# Antibody Recognition of a Pvc16 N-Terminal Domain-Containing Protein

The target is the Pvc16 N-terminal domain-containing protein from Mycetocola, and the sequence shown may be one domain of it.

Target sequence: MPTISSYGQAIASTTIALQQLLAAAPAKLQVTARTPDAARDGISGASVNLFLYRDDLTGYRDGHEEPGTTHNIAELFYLLSAYPGDASDADAVSHRAYGTARAVVQQHAVLTVPLGDQHTNVQIRSQSLSTENLTSLWLASEAPLRLCFGIIVTFTVSG

Starting antibody Fv, heavy and light variable chains, each numbered sequentially from its first residue: VH: QVQLQQSGSELVRPGASVKLSCKASGYKFDYFTVHWVKQRPGQGLEWIGTIYDQYLVAYYDEKFKNKATLTVDTSSSTAFMQLSSLTSEDSAVYFCTRQDIESFPYDYFRYWGQGTLVTVSA VL: QAVVTQESALTTSPGETVTLTCRSSTGADFENLYINWVQEKPDHFFTGLIGDTDYRFPGVPARFSGSLIGHKAALTITGAQTEDESVYFCALQSVFSTVFGGGTKLTVL

Backbone model:
């Protein structure tokens, strides 16, 4: 279980693990982890982008922890967006990359992530974005709207 | 053309520390990932660790996590590896190697530095 | 911890096809792992050949190819040349760790 003092590393390791999940065989997607406006920098082929835009830490006690210890449920919210290659005239080319990415997330409910000296299982699921949230995120990004879905990653944090 | 230039050979005493450098040039980088590899004479390659500049996070093989510290200076496109508490077992040639950002994650170990010889002498 | 096994040495002749193999001690399929092939020429001159099982890096001669054959990763040299005499390493890697094989010394006679 990661500690609150190592939460930043836990976030980074989670993003890297998602990139590997999407990029490894059989999916073999080209995966970036950038702000939407920078998602295509240095990229010429079709790709997907992961953008972490929100986290929640919710404290809880289950009654079994040592006195003075606190547990939190961390939720990380990613926007996955899909892009056609530079040589493609059709946005629809990104639909295959998008569908592959959604299938990968749907088929993997758990990732193992190295957090400090230990490997931790984090839970992942896809999320439908409300019209208001989707519109607000893309307007704030100042990037053109792309076909996208949300990913939520959940794990526990002590301290 | 991507080039990795490593620092020169080191002759050091047991118990000392040494800091090796690996400077990338010839390619435009927003972020870079650098892998470090050890080769002893008559032995194969050992992965030491990897640093992801984009996240400022490093991962180490268990054998090296208390031996090596990986850092980067993004402004100079230079990666560093500090080896501490040196012993004769640390005498080896050390390589940096990296990938092309457009090919993440496909071309790990595509580009290699020339190696830095470290000799630990009592 | 996984051990990666390669042939210690292979001998071939110019023009022949030779296949080098790479196997994990866990016996697991290579799902969610990247397989890379690296060539070591004399005086510690290393260069990458193949990434992600079968992706030949730009500039690598077309006679080199990567594949999966059963539970093994394979590097095939179709029409070996005398300059292909080298040591070849495979690596099994995730973004968090890497294990190199022991290397295969290829002799071309």
């Amino acid at each position: 279980m990661p500690t609150i003092s190592s939460y930043g590393q836990a976030i980074a390791s989670t993003t890297i693990a998602l990139q590997q999940l999407l990029a490894a065989a059989p999916a073999k997607l080209q995966v970036t982890a950038r702000t939407p406006d920078a998602a295509r920098d240095g990229i010429s082929g079709a790709s997907v982008n992961l953008f972490l835009y929100r986290d929640d830490l919710t404290g809880y006690r289950d009654g079994h922890e040592e006195p003075g210890t606190t547990h939190n449920i961390a939720e990380l919210f990613y926007l996955l967006s899909a892009y056609p290659g530079d040589a493609s005239d059709a946005d629809a080319v990104s639909h295959r990359a998008y569908g592959t990415a959604r299938a990968v997330v749907q088929q993997h409910a758990v990732l193992t992530v190295p957090l400090g000296d230990q490997h931790t299982n984090v839970q992942i699921r896809s999320q439908s974005l409300s019209t208001e949230n989707l519109t607000s995120l893309w307007l704030a990004s100042e990037a053109p709207l792309r076909l996208c879905f949300g990913i939520i990653v959940t794990f526990t944090v002590s301290g | 053309q991507v080039q990795l230039q490593q620092s020169g050979s080191e002759l050091v005493r047991p118990g000392a520390s040494v800091k090796l450098s690996c400077k990338a040039s010839g390619y435009k980088f927003d972020y870079f990932t650098v892998h470090w590899v050890k080769q002893r004479p008559g032995q194969g390659l050992e992965w030491i660790g990897t640093i992801y500049d984009q996240y400022l996070v490093a991962y180490y093989d268990e054998k090296f996590k208390n031996k090596a510290t990986l850092t980067v200076d993004t402004s100079s496109s230079t990666a560093f590896m500090q080896l501490s508490s040196l012993t004769s077992e640390d005498s080896a040639v050390y390589f940096c190697t990296r990938q092309d950002i457009e090919s993440f994650p496909y071309d790990y170990f595509r580009y290699w530095g020339q190696g830095t010889l470290v000799t630990v002498s009592a | 911890q996984a051990v990666v096994t390669q042939e210690s040495a292979l001998t071939t002749s110019p023009g022949e096809t030779v296949t080098l193999t790479c196997r994990s001690s866990t016996g697991a399929d290579f799902e969610n792992l990247y397989i890379n092939w690296v060539q070591e020429k004399p005086d510690h001159f290393f260069t990458g050949l193949i990434g992600d099982t079968d992706y030949r890096f730009p500039g690598v001669p077309a006679r080199f190819s990567g594949s999966l054959i059963g539970h093994k990763a394979a590097l095939t040299i179709t029409g070996a040349q005398t300059e292909d005499e080298s040591v070849y390493f495979c690596a099994l890697q995730s973004v968090f760790s890497t294990v190199f094989g022991g290397g295969t010394k290829l002799t071309v006679l």

Structures and effects on binding alike are computed by a structure prediction model, and none has been confirmed by experiment.

## CDR-L3 beside the target's Gln20

The first variant carries the mutation light Gln93Leu, in CDR-L3. It is predicted to leave binding about where it was in the parent sequence. Light Gln93 only grazes the target's Gln20, and light Leu93 makes no lasting contact with the target at all. Other contacts shift around it: heavy Tyr31 now packs against the target's Arg34 and light Asp52 forms a salt bridge with the target's Lys28, while light Tyr34 gives up its packing on Gln20. Because the original side chain does so little at the interface, replacing its polar group with a greasy one probably has little to disturb. The parent sequence keeps light Gln93.

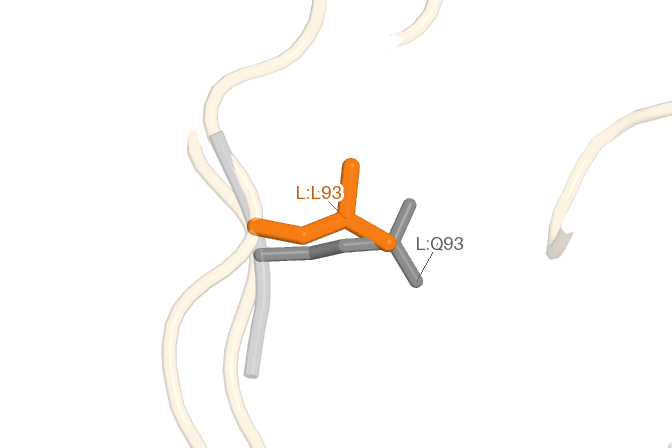
Close-up of light Gln93Leu, with the old side chain in gray and the new one in orange; no target residue, which would be blue, is close enough to be drawn. Throughout, dashed lines are the polar contacts of just the one model drawn; a bond that most other predictions lack is treated as absent in the text.

The next variant has light Val95Ala, two residues further along CDR-L3. This mutation is predicted to boost binding strongly. Light Val95 packs on Ile16 and Gln20, two residues of a target helix, and its backbone hydrogen-bonds to Gln20. Light Ala95 keeps the backbone bond and the packing on Gln20 but loses Ile16, and light Tyr34 loses its side-chain hydrogen bond to the backbone of Gln20. The contact list therefore shrinks and does not explain so large a predicted gain. A cautious inference is that the smaller side chain suits a tight space beside the helix. Light Ala95 is carried forward, and the parent sequence now contains it.

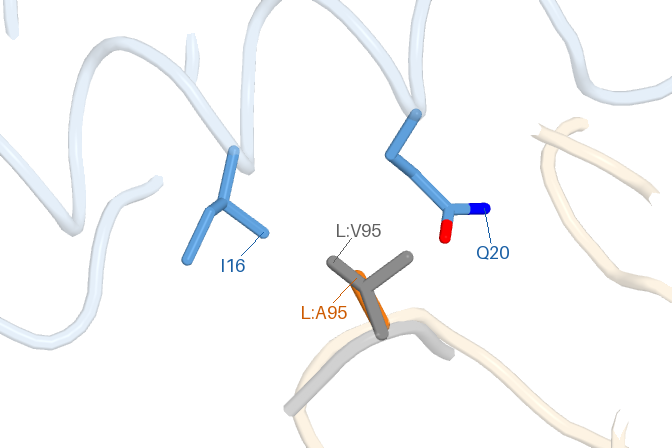
Close-up of light Val95Ala with the target's Ile16 and Gln20.

## CDR-L2 at Lys28 and CDR-H2 at Pro114

Light Asp52Trp alters CDR-L2, near the loop that holds the target's Lys28. Predicted binding stays about level with the parent sequence. In the parent, light Asp52 just brushes Lys28. Light Trp52 reaches much further: its side chain hydrogen-bonds to the backbone of Ala23 and packs on Lys28, Leu29 and Gln30, while its own backbone bonds to Lys28. Heavy Ser103 also comes to pack on Gln30, and light Tyr34 regains a hydrogen bond to the backbone of Gln20. The contacts give no reason why so much new surface brings no predicted benefit. Light Asp52 stays in the parent sequence.

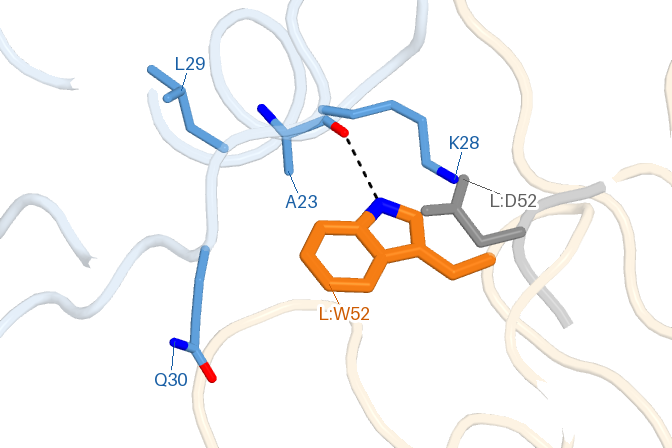
Close-up of light Asp52Trp with the target's Ala23, Lys28, Leu29 and Gln30.

Heavy Tyr59Asp moves the focus to CDR-H2. The mutation is predicted to diminish binding severely. Heavy Tyr59 hydrogen-bonds to the target's Ser13 and packs on Ile16 and Pro114, bridging a helix and a neighboring strand. With aspartate there, the model no longer settles on a reliable arrangement at this position, so no new contacts can be compared. The likely problem is that a small, negatively charged side chain replaces an aromatic ring next to the apolar Ile16 and Pro114. The parent sequence retains heavy Tyr59.

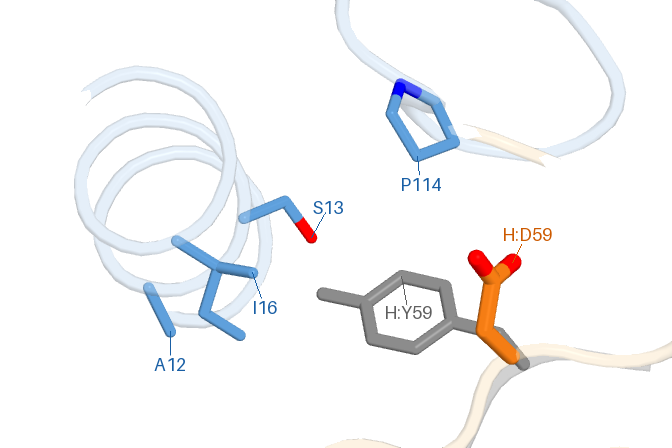
Close-up of heavy Tyr59Asp with the target's Ala12, Ser13, Ile16 and Pro114.

## The third loops of both chains

Light Phe96Leu sits in CDR-L3, next to light Ala95. This variant is predicted to bind far more weakly than the parent sequence. Light Phe96 packs on four target residues: Ser13, Ile16 and Ala17 on the helix, and Pro114 on the strand. Light Leu96 holds on to Ile16 and Pro114 but drops Ser13 and Ala17, and the backbone hydrogen bond from light Asn32 to Gln20 disappears as well. Leucine is greasy too, so the inference is that hydrophobic character alone is not enough, and that the larger aromatic ring covers this surface better. Light Phe96 remains.

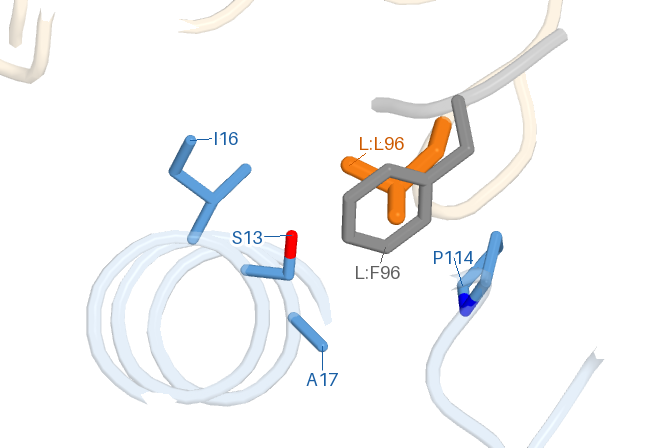
Close-up of light Phe96Leu with the target's Ser13, Ile16, Ala17 and Pro114.

Heavy Ser103Tyr introduces a large aromatic side chain into CDR-H3. Predicted binding hardly moves relative to the parent sequence. Heavy Ser103 has no lasting contact with the target, whereas heavy Tyr103 packs on Gln19. That new contact brings no predicted gain, and the contacts do not say why. Heavy Ser103 is kept.

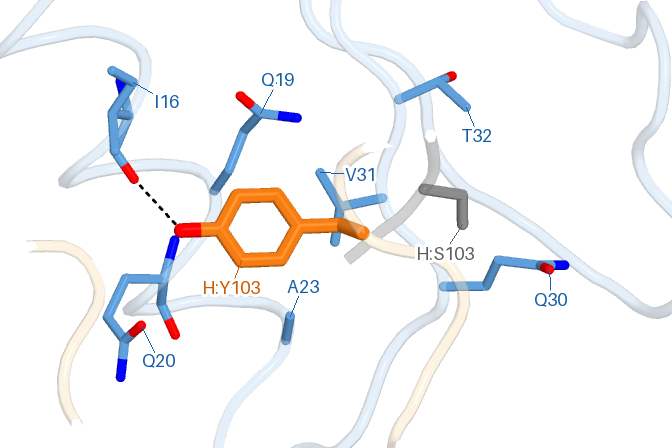
Close-up of heavy Ser103Tyr with the target's Ile16, Gln19, Gln20, Ala23, Gln30, Val31 and Thr32.

Light Phe96His returns to CDR-L3 with a ring that is smaller and more polar. It, too, is predicted to diminish binding severely. Of the four residues that light Phe96 covers, light His96 still packs only on Pro114. The losses extend beyond the mutated position: heavy Tyr59 no longer packs on Ile16, and light Glu31 no longer packs on Pro26. Histidine's polarity probably makes it a poorer match for a patch that includes Ile16, Ala17 and Pro114. The parent sequence is unchanged.

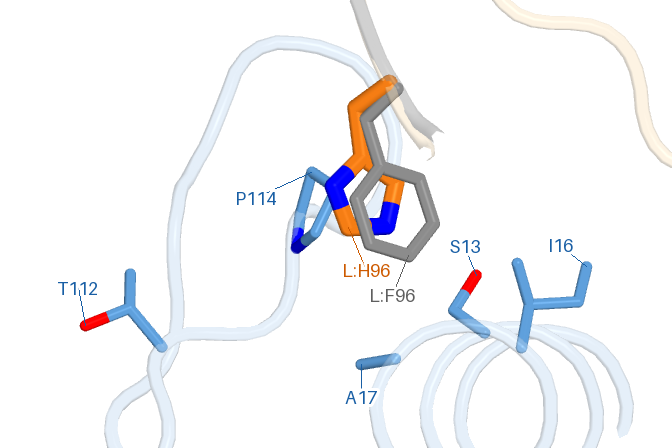
Close-up of light Phe96His with the target's Ser13, Ile16, Ala17, Thr112 and Pro114.

Light Ala95Pro tests the neighboring CDR-L3 position with a rigid residue. The mutation is predicted to diminish binding clearly, though less drastically than the changes at light Phe96. Light Pro95 still packs on Gln20, but the backbone hydrogen bond that light Ala95 makes to that same residue is gone, as is the one from light Asn32. Losing these two polar contacts with Gln20 may contribute to the decline. Light Ala95 stays.

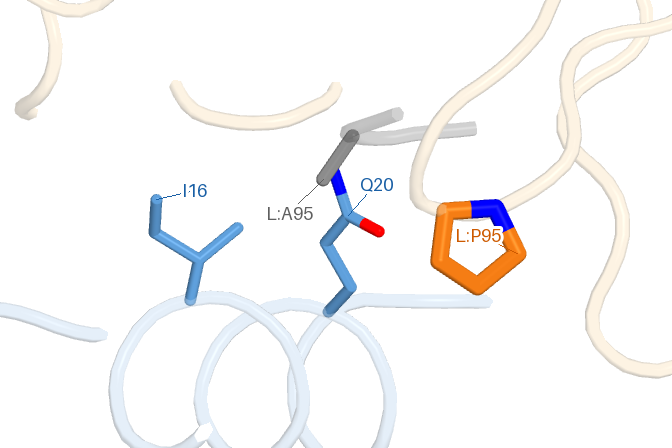
Close-up of light Ala95Pro with the target's Ile16 and Gln20.

## The light-chain loops along the helix and Lys28

Light Asp52Ser swaps the charged CDR-L2 residue for a small, neutral one. Predicted binding is essentially the same as for the parent sequence. Where light Asp52 only skims Lys28, light Ser52 forms a hydrogen bond to it through its backbone. Light Glu31, meanwhile, loses its packing on Pro26. Serine has no negative charge to offer Lys28, so the unchanged prediction suggests that a charge at this position is not essential. Light Asp52 is retained.

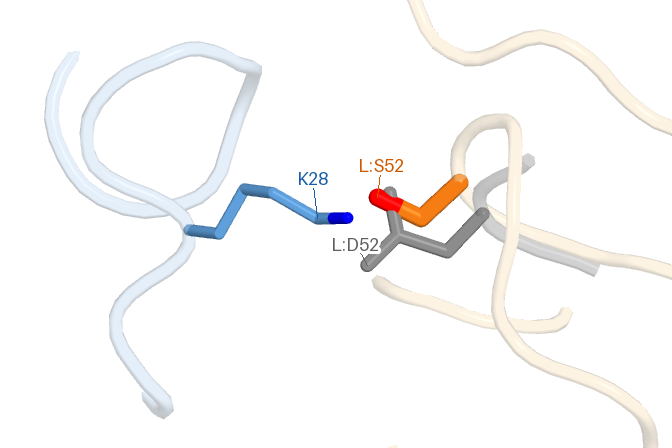
Close-up of light Asp52Ser with the target's Lys28.

Light Ala95Leu puts a bulkier hydrophobic side chain into CDR-L3. This variant is predicted to lose a great deal of binding. Light Leu95 packs on Ala17 as well as Gln20, but its backbone no longer bonds to Gln20. Light Tyr34 gains a side-chain hydrogen bond to the backbone of Gln20, while light Asn32 loses its backbone bond to the same residue and heavy Tyr59 loses its packing on Ile16. The added packing does not compensate in the prediction. Leucine's size is the likeliest difficulty, in line with the predicted gain when valine gave way to alanine here. The parent sequence keeps light Ala95.

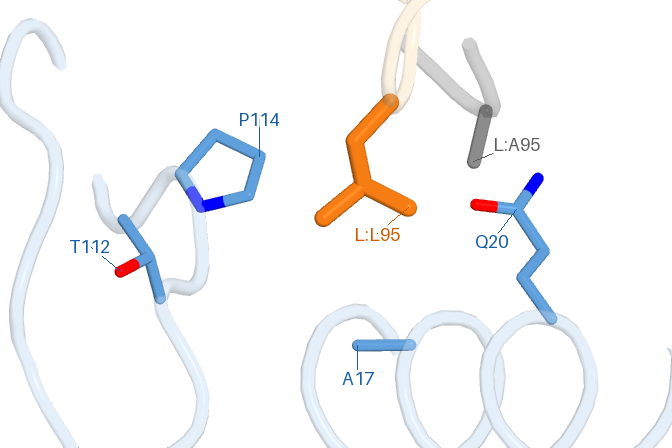
Close-up of light Ala95Leu, with the old binder laid onto the new pose, and the target's Ala17, Gln20, Thr112 and Pro114.

Light Asn32Met changes a CDR-L1 residue that meets the target through its backbone. It is predicted to make no real difference to binding. Light Asn32 makes backbone hydrogen bonds to Gln20 and to the backbone of Ala25. Light Met32 preserves the first and loses the second. Since the parent's recorded contacts here do not involve the side chain, exchanging a polar one for a hydrophobic one may matter little. Light Asn32 remains in the parent sequence.

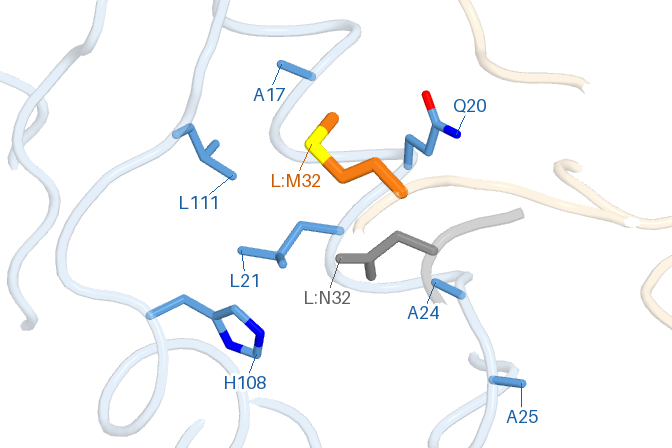
Close-up of light Asn32Met with the target's Ala17, Gln20, Leu21, Ala24, Ala25, His108 and Leu111.

Light Phe96Arg brings a long, positively charged side chain to the CDR-L3 position that packs on Ser13, Ile16, Ala17 and Pro114. Binding is predicted to fall sharply. The model offers no dependable placement for the altered interface, so there are no replacement contacts to interpret. The probable reason is that arginine's charge is poorly suited to this mostly apolar surface. Light Phe96 is kept.

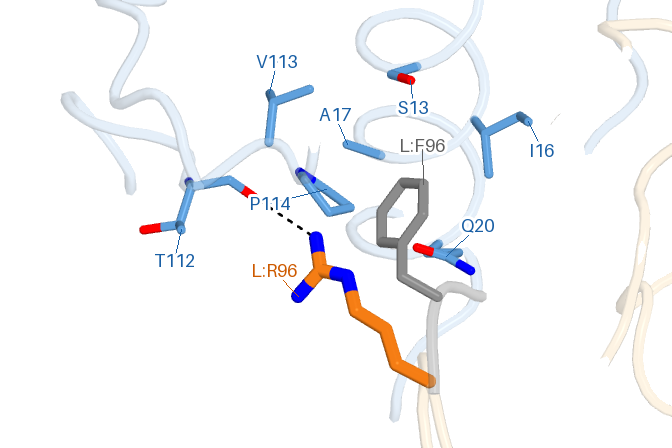
Close-up of light Phe96Arg with the target's Ser13, Ile16, Ala17, Gln20, Thr112, Val113 and Pro114.

Light Ala95Gly removes the small side chain from its CDR-L3 position. The result is a large predicted drop in binding. Light Gly95 preserves the backbone hydrogen bond to Gln20 but no longer packs on that residue. Heavy Tyr59 also loses Ile16, and light Asn32 loses its bond to Gln20. Even alanine's single methyl group therefore appears useful, since glycine has no side chain with which to cover Gln20. The parent sequence still has light Ala95.

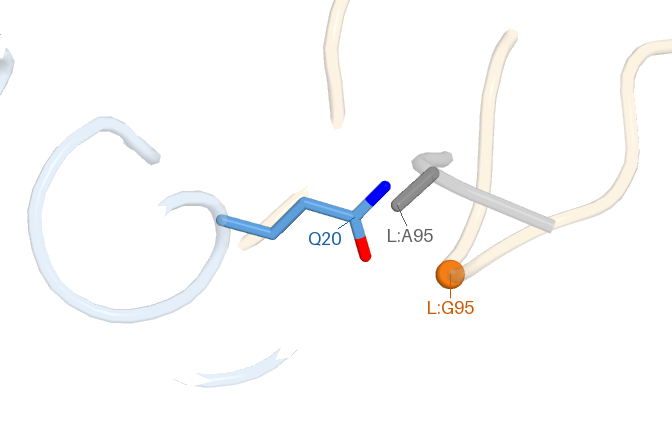
Close-up of light Ala95Gly, with the old binder laid onto the new pose, and the target's Gln20.

## Aromatic positions around Ile16 and Pro114

Heavy Tyr59Ser keeps a hydroxyl group in CDR-H2 but removes the aromatic ring. The mutation is predicted to diminish binding severely. Heavy Ser59 has no lasting contact with the target, so the hydrogen bond to Ser13 and the packing on Ile16 and Pro114 all vanish. Light Glu31 also leaves Pro26, and light Asn32 loses its backbone bond to Gln20. A hydroxyl on so small a side chain is evidently no substitute for tyrosine in the model, which points to the ring's size as part of what matters. Heavy Tyr59 stays in place.

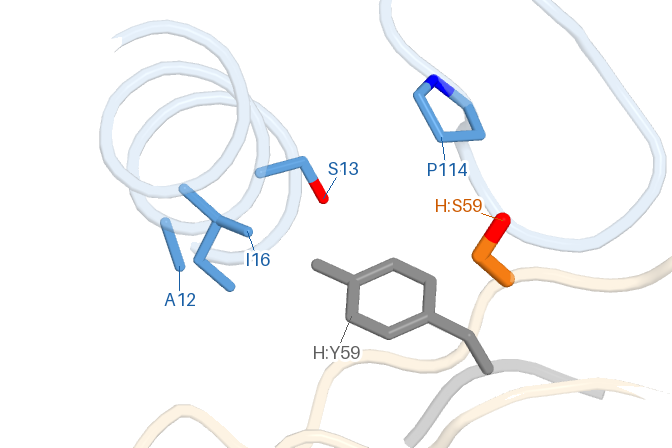
Close-up of heavy Tyr59Ser with the target's Ala12, Ser13, Ile16 and Pro114.

Light Phe96Gly strips the side chain from the aromatic CDR-L3 position. Predicted binding again falls far below that of the parent sequence. Light Gly96 makes only slight contact with Gln20 and Pro114. Some neighbors rearrange: heavy Tyr52 gains a hydrogen bond to Gln20, and light Ala95 shifts its packing from Gln20 to Pro114. Light Asn32 loses its backbone bond to Gln20. These adjustments do not make up for the missing ring in the prediction, probably because too little apolar surface remains covered. Light Phe96 is retained.

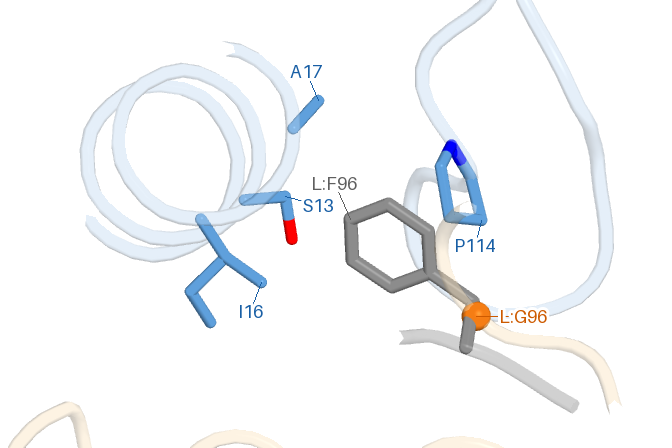
Close-up of light Phe96Gly with the target's Ser13, Ile16, Ala17 and Pro114.

## CDR-H3 over the Lys28 to Gln30 loop

Heavy Phe104Tyr adds a hydroxyl group to an aromatic residue in CDR-H3. It is predicted to boost binding clearly over the parent sequence. Heavy Phe104 touches Ala23, Leu29, Gln30 and Val31 only lightly. Heavy Tyr104 packs on Leu29 and Gln30, and its side chain hydrogen-bonds to the backbone of Lys28. Nearby, heavy Glu102 gains a backbone hydrogen bond to Gln30, packing on Thr32 and a side-chain hydrogen bond to the backbone of Ala33. A plausible reading is that tyrosine keeps the ring while adding a polar group that this loop can use. Heavy Tyr104 is carried forward.

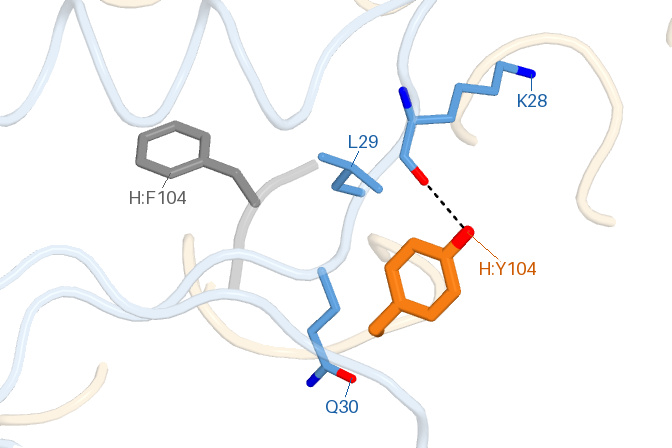
Close-up of heavy Phe104Tyr, with the old binder laid onto the new pose, and the target's Lys28, Leu29 and Gln30.

The best design overall combines light Val95Ala with heavy Phe104Tyr, and its predicted binding is far stronger than that of the starting antibody.

Best design, heavy and light variable chains: VH: QVQLQQSGSELVRPGASVKLSCKASGYKFDYFTVHWVKQRPGQGLEWIGTIYDQYLVAYYDEKFKNKATLTVDTSSSTAFMQLSSLTSEDSAVYFCTRQDIESYPYDYFRYWGQGTLVTVSA VL: QAVVTQESALTTSPGETVTLTCRSSTGADFENLYINWVQEKPDHFFTGLIGDTDYRFPGVPARFSGSLIGHKAALTITGAQTEDESVYFCALQSAFSTVFGGGTKLTVL

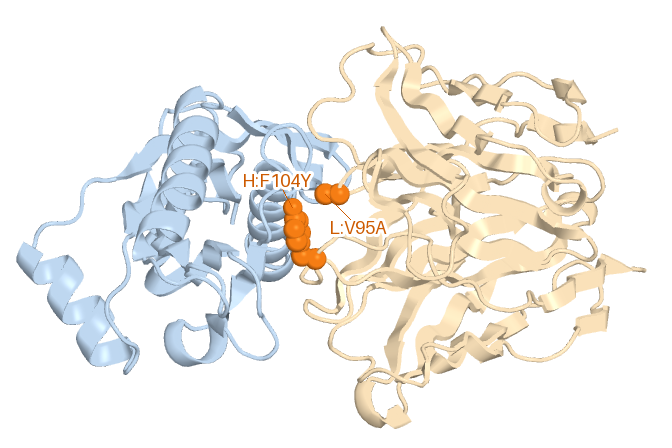
The whole final complex, with the target in pale blue, the binder in pale orange, and the side chains that differ from the start shown as orange spheres.

## What this target wants from a binder

The predictions favor aromatic side chains over the surface formed by Ser13, Ile16, Ala17 and Pro114. At light position 96, phenylalanine is preferred to leucine, histidine, arginine and glycine, so neither a smaller greasy residue nor a more polar ring suffices. At heavy position 59, tyrosine is preferred to aspartate and serine. Small or charged replacements are best avoided at both positions.

Beside Gln20, light position 95 calls for a small side chain that is still present. Alanine is predicted to do better than valine, leucine, proline or glycine, although the contacts do not fully explain its advantage over valine.

Over the target's Lys28 to Gln30 loop, heavy position 104 favors an aromatic ring with a hydroxyl group. Tyrosine is predicted to improve on phenylalanine, but heavy Glu102 gains contacts at the same time, so the benefit may not come from the new hydroxyl alone.

Other positions look more forgiving. Light 52 accepts tryptophan or serine, light 32 accepts methionine, light 93 accepts leucine and heavy 103 accepts tyrosine, all with little predicted change. Extra contacts at light 52 or heavy 103 bring no predicted gain, so a longer contact list is not a reliable goal in itself.

Heavy Tyr52, Tyr55 and Tyr106 also touch the target in the final model, on Ile16, on Ala12 through Gln19, and on Ala23 through Val31 respectively. They were never varied, so keeping them is a sensible default rather than a tested lesson.